# A minibinder for a GCN5-related N-acetyltransferase

The target is a GCN5-related N-acetyltransferase from Acetivibrio thermocellus.

Target sequence: MIVLRDVAGSDESMYQALQSDLDLTDYLSRFCPYNSSVANYDTSKVCWFIIEEDTNCIGSIWLERDAQEPDTVILGIFISGKNSRGRGIGSYAIREAIRISKQRMPFRYVRLNVRRNNLRAIRCYEKCGFKVCGEGQKNAKNGAIIDYYRMIMKVED

Starting binder: MIEELKELLEFLKAMRDDVDDILEYLEDERRELKQKIREIRKKKEKSKESKKIEERYKKKIEVVAEMETAAMKVYMTIVEAINIVEELLEKLQQ

Folding the sequences together gives this model.
Amino acid sequence: MIVLRDVAGSDESMYQALQSDLDLTDYLSRFCPYNSSVANYDTSKVCWFIIEEDTNCIGSIWLERDAQEPDTVILGIFISGKNSRGRGIGSYAIREAIRISKQRMPFRYVRLNVRRNNLRAIRCYEKCGFKVCGEGQKNAKNGAIIDYYRMIMKVED
Amino acid sequence: MIEELKELLEFLKAMRDDVDDILEYLEDERRELKQKIREIRKKKEKSKESKKIEERYKKKIEVVAEMETAAMKVYMTIVEAINIVEELLEKLQQ
């Protein structure tokens, strides 16, 4: 059973351990909401959850407000590599995070960036209702060029 | 005309789901081939035959990756068609 629970300061050690279990390839740019840590984040601007399967922490998901676009939240998600395979956990977690967060803060749009080579994630997001709305490039720390899609979804009030 | 567009949308979504199934199959095939290479590399014997078998698996992985790229282009094209039909339906229902 997949459950989302709020991130709390007591999760700090577990959160660091969770990140060390992930594939450290360059699929993710960050593991936390912007300007946030497990010990210190603004709950009026960020809804931040631990993804649990049968009480085991397997990942994290957050929705954070965009200061420049007040109707928009930015989605971040990661799931442990050994738990990410073919079980629909990502799509369920996304839908649940949106449902819960709509009760806590106002937004009409959810936006994310996804690397163009992450085919499974793109299809997961598309089936959740995200649509490509832009493309971009950025430099990785190793100098490689990262191609990404920008995706957006309108959510009903 | 609205009902015909709704039927087209259902067909497009079914096609998208079929291509998604193809992509899942190809991703699983690539994963299985990589596992076979790891099993060969764990064996003590390093022979010409073992290296030749490993190279065959590497070539198969390259072919599967090319097929994934092609199928993903088809997937995204279908998604673009879905988006066009959805936008047209919104305009006609205003």

All structures here are computed, and every verdict on binding is a prediction from a modelled interface, not a measurement.

## The edge of helix 1

What happens when the first trial swaps the binder's lysine 34 to arginine? It ranks about the same, so the starting design remains the parent, the best so far. Lys34 has no lasting contact, and Arg34 only grazes the target's Tyr27.

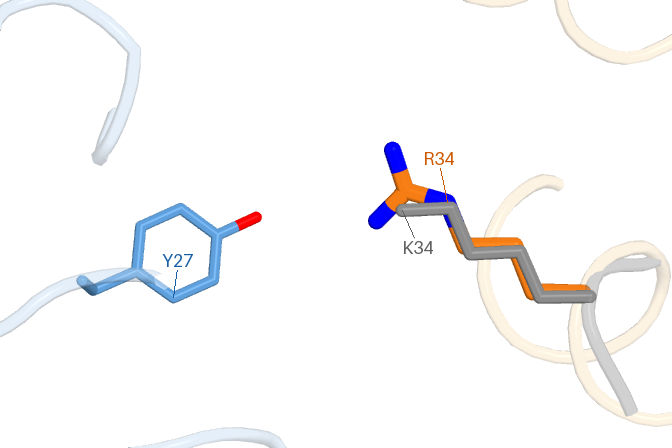
Lysine 34 to arginine near Tyr27, overlaid on the new pose, with the old side chain gray, the new one orange and target residues blue. These views use one predicted model apiece and draw its polar contacts as dashes; a bond that most other predictions lack is treated as absent in the text.

How about lysine 42 to arginine, further along the helix? The modelled interface is essentially unchanged, and the parent stays. Neither side chain settles against the target.

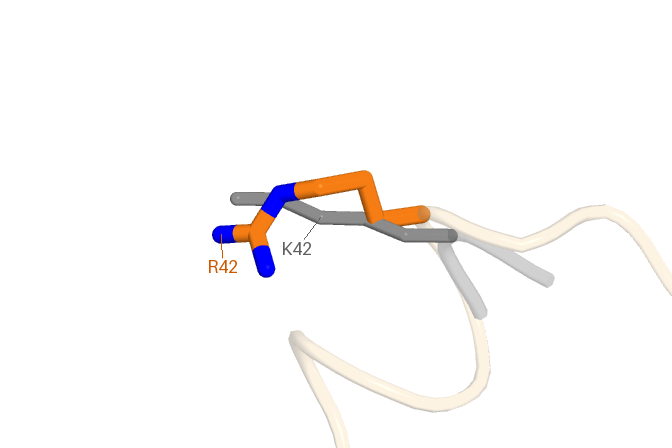
Lysine 42 to arginine, overlaid on the new pose, with no target residue close enough to draw.

## Facing the target's helix

Does shortening glutamate 68 to aspartate matter on the binder's helix 2? The design ranks far worse. Glu68 merely brushes the target's Leu119, yet with Asp68 the binder cannot be placed reliably. So faint a contact does not explain the loss.

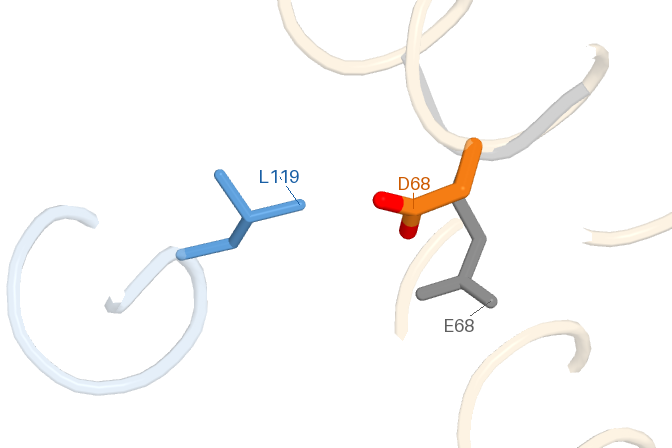
Glutamate 68 to aspartate near Leu119, with the variant laid onto the parent's pose.

And the reverse swap on helix 1, aspartate 20 to glutamate? The modelled interface deteriorates sharply. Asp20 forms salt bridges with the target's Arg123 and Lys127 and rests against the latter, whereas Glu20 leaves the docking uncertain. The charge is preserved, so the extra length is the likely problem.

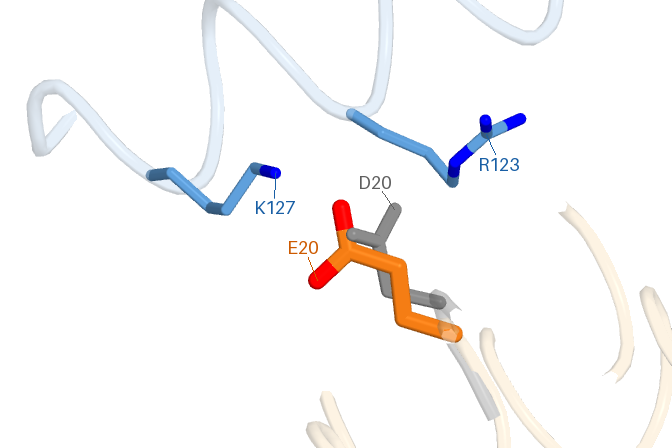
Aspartate 20 to glutamate near Arg123 and Lys127, with the variant laid onto the parent's pose.

What follows from glutamate 27 to arginine, also on helix 1? This variant ranks much worse. Glu27 pairs with the target's Arg120 and Arg123, and Arg27 yields no dependable arrangement. Reversing the charge probably turns attraction into repulsion.

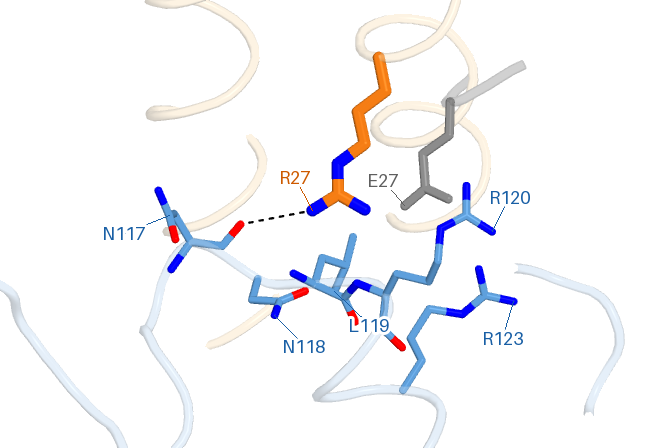
Glutamate 27 to arginine, with target residues including Leu119, Arg120 and Arg123.

## Around Glu126

How does arginine 16 to tyrosine fare, early in helix 1? It ranks worse. Arg16 lies against the target's Glu126 and forms a salt bridge with it. Tyr16 keeps the packing but offers a neutral hydrogen bond, apparently a poorer match for the acid. Elsewhere, the binder's Asp20 and Glu27 gain contacts, while its Glu86 loses a salt bridge to the target's Lys131.

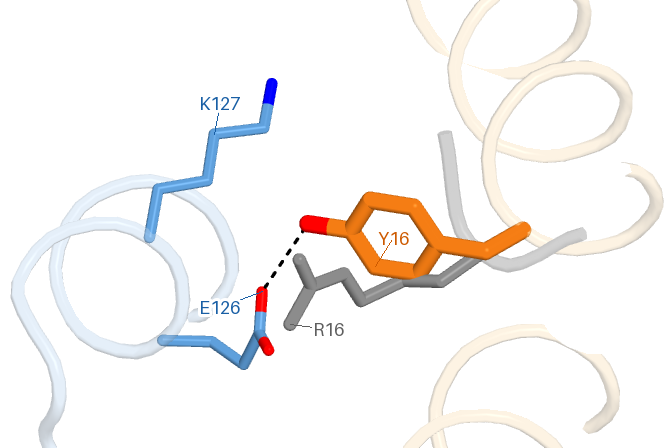
Arginine 16 to tyrosine beside Glu126 and Lys127.

What if arginine 16 to tyrosine comes with leucine 23 to phenylalanine? The modelled interface deteriorates greatly. In the parent, Arg16 meets the target's Glu126 and Leu23 leans on its Arg123; the double variant has no trustworthy placement. Tyr16 alone costs less, so the bulkier Phe23 seems to add damage, though it is never tried separately.

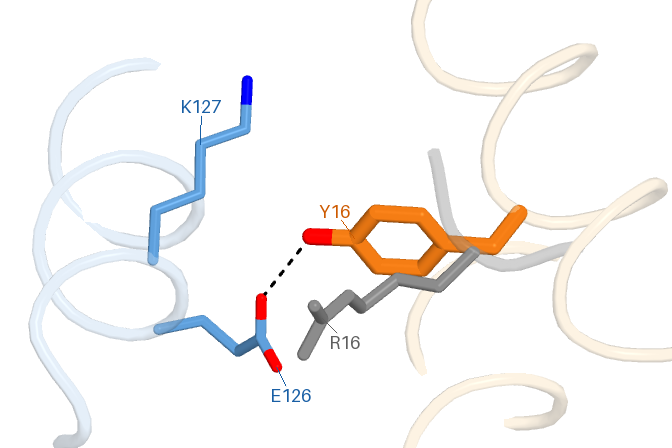
Arginine 16 to tyrosine in the double variant, with Glu126 and Lys127.

Where does tyrosine 75 to valine, on helix 2, leave the design? It ranks far below the parent. Tyr75 lies against the target's Arg123 and hydrogen-bonds to Glu126, but with Val75 the binder's position is in doubt. Valine has neither the ring's reach nor its hydroxyl, and either could matter.

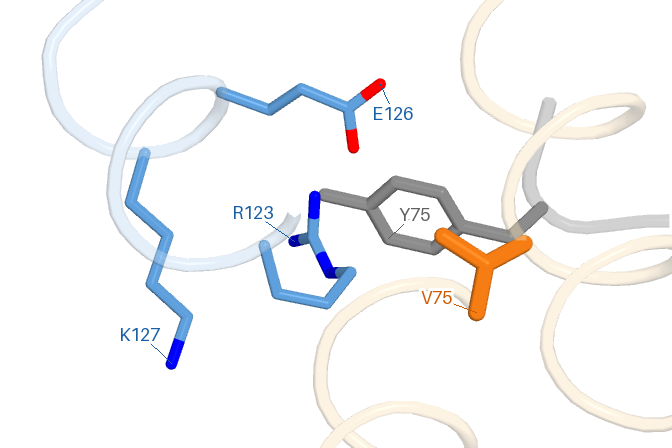
Tyrosine 75 to valine near Arg123, Glu126 and Lys127.

And valine 79 to alanine, a turn further on? The modelled interface improves, making this the new parent. Both side chains touch the target's Glu126. The binder's Tyr75 gains a hydrogen bond to the backbone of Arg123, although Glu86 lets go of Lys131. Alanine may let the helix sit closer, and it also favors helical structure more than valine does.

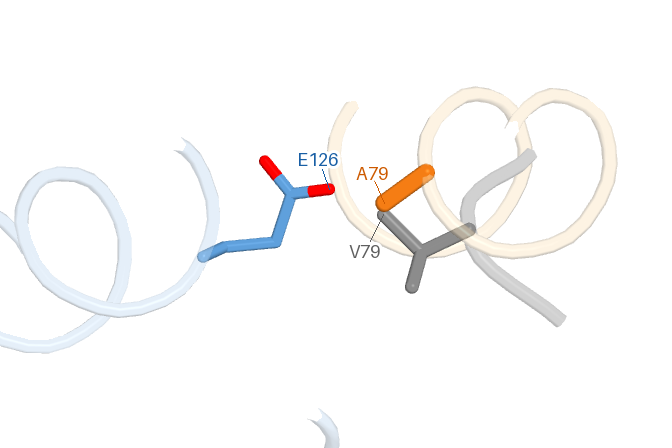
Valine 79 to alanine beside Glu126.

## Along helix 1

What comes of arginine 30 to histidine together with arginine 31 to tyrosine? The design ranks better, and both swaps carry forward. Position 30 makes no persistent contact either way. Arg31 presses on the target's Arg85 and brings its positive charge near both Arg85 and Arg120; Tyr31 keeps the packing without the charge. Reduced repulsion is plausible, but neither swap can be credited alone.

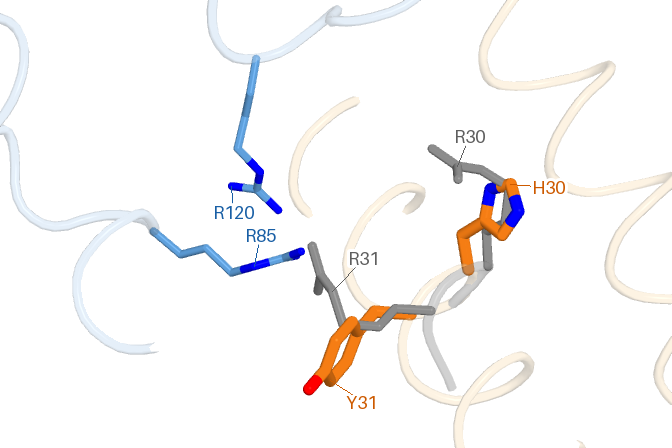
Arginine 30 to histidine and arginine 31 to tyrosine, with Arg85 and Arg120.

How does the new parent take arginine 16 to tryptophan? Its modelled interface deteriorates steeply. Trp16 covers the target's Glu126 and Lys127 but cannot form Arg16's salt bridge. The binder's Tyr75 and Ala79 also lose contacts with Glu126, though Met76 reaches it and Asp28 pairs with the target's Arg85. As with tyrosine, a ring seems a poor substitute for positive charge here.

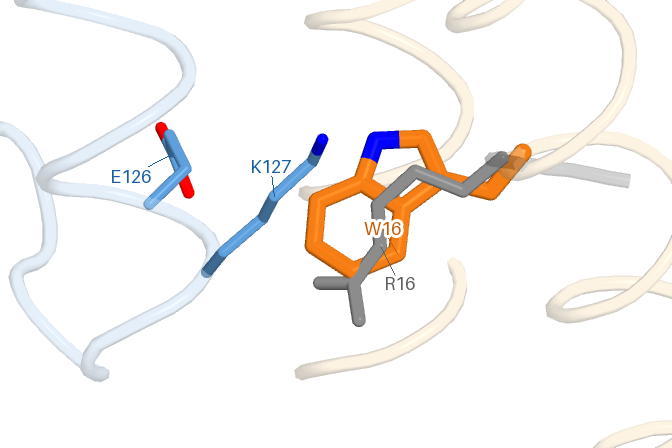
Arginine 16 to tryptophan beside Glu126 and Lys127.

What about glutamate 24 to serine? The ranking holds roughly level, and the parent is kept. In this parent Glu24 only skims the target's Arg120 and Arg123, as does Ser24, so there seems little to lose.

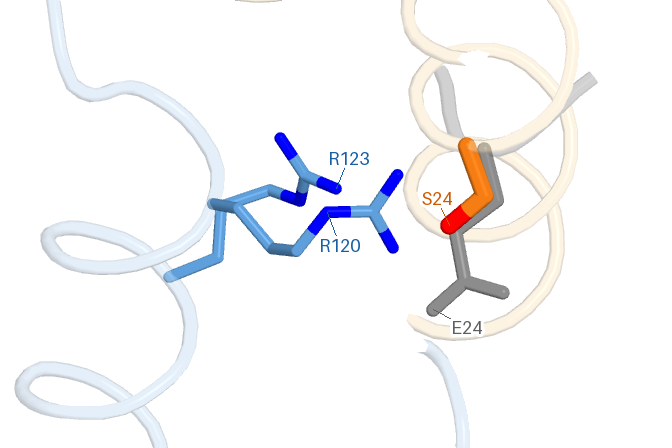
Glutamate 24 to serine near Arg120 and Arg123.

## The face of helix 2

What does methionine 76 to valine do? It ranks far worse. Both residues touch the target's Ile122, but the binder shifts: Met72 leaves Ile122, and Glu27 and Asp28 lose contacts with Arg120. New contacts form, including salt bridges from the binder's Glu24 to Lys127 and Glu68 to Arg120. Short, branched valine may be unable to preserve the seating that flexible methionine allows.

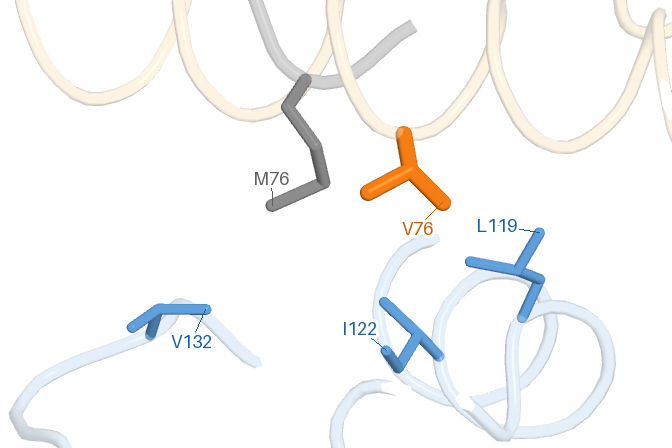
Methionine 76 to valine near Leu119, Ile122 and Val132.

And isoleucine 82 to lysine? The modelled interface improves, and the variant becomes the parent. Ile82 has no regular partner, while the long, positive Lys82 forms a salt bridge with the target's Glu126, the likely source of the gain. The binder's Asp28 and Glu86 also pair with Arg85 and Lys131 respectively, and Arg16 moves its packing from Glu126 to Lys127.

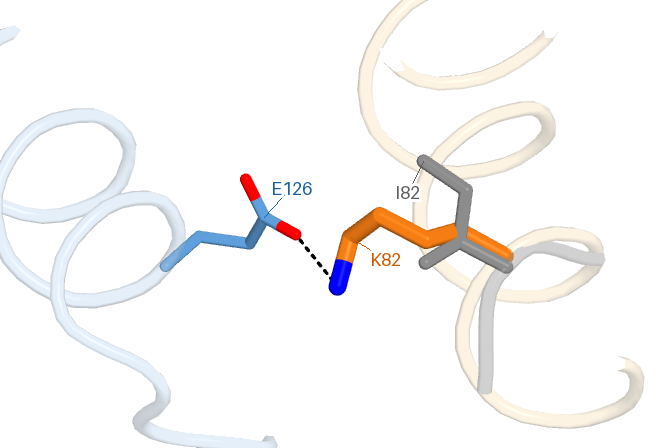
Isoleucine 82 to lysine beside Glu126.

## Back on helix 1

What does lysine 34 to arginine bring to this parent? It ranks much the same and is not kept. Once again, a side chain with no stable contact gives way to one that just brushes the target's Tyr27.

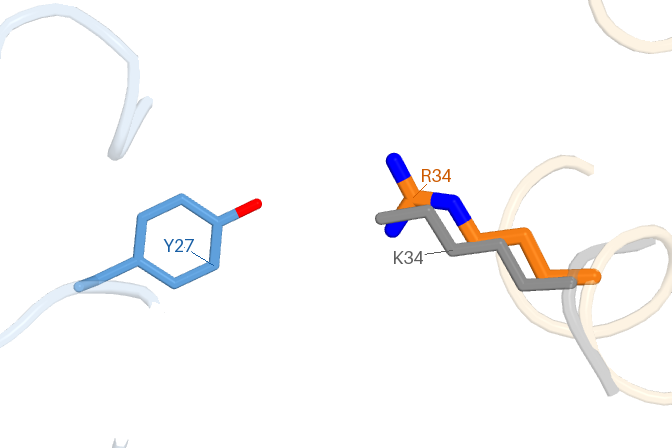
Lysine 34 to arginine near Tyr27.

How does aspartate 20 to glutamine compare? It ranks worse. Asp20's salt bridges to the target's Arg123 and Lys127 give way to a hydrogen bond and packing with Arg123. The binder's Arg16 also slips off Lys127, and Glu24 loses its salt bridge to Arg123. Glutamine and glutamate are both longer than aspartate, which suggests that length matters here; the lost charge may contribute too.

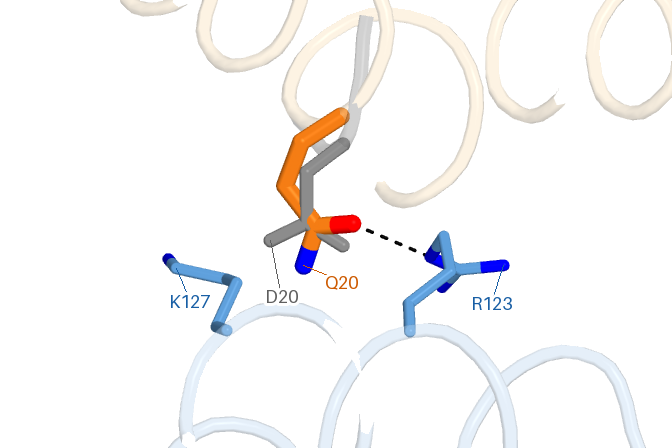
Aspartate 20 to glutamine beside Arg123 and Lys127.

## What the target wants

The best design carries His30, Tyr31, Ala79 and Lys82. It ranks far better than the start, and its interface is predicted with confidence.

Final binder: MIEELKELLEFLKAMRDDVDDILEYLEDEHYELKQKIREIRKKKEKSKESKKIEERYKKKIEVVAEMETAAMKVYMTIAEAKNIVEELLEKLQQ

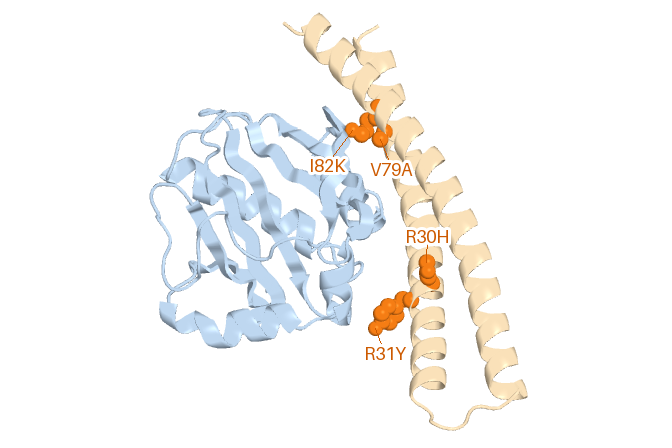
The final complex, with the target pale blue, the binder pale orange and side chains that differ from the start as orange spheres.

The predictions favor an acidic face on helix 1 against the target's Arg85, Arg120, Arg123 and Lys127. The binder's short Asp20 and negative Glu27 appear central, supported by Asp28 and the more dispensable Glu24. Neutral Tyr31, tested only with His30, suits the spot beside Arg85.

Around the target's Glu126, they favor positive charge from Arg16 and Lys82, a ring and hydroxyl from Tyr75, and a small side chain at 79. The binder's Met72 and Met76 supply hydrophobic packing around Leu119 and Ile122, and Leu23 rests on Arg123. At the edges, its Arg38 pairs with the target's Asp23, and Asn83 and Glu86 meet Lys131.

The predictions discourage aromatic rings at binder position 16, longer side chains at 20, positive charge at 27, aspartate at 68, valine at 75 or 76, and probably extra bulk at 23.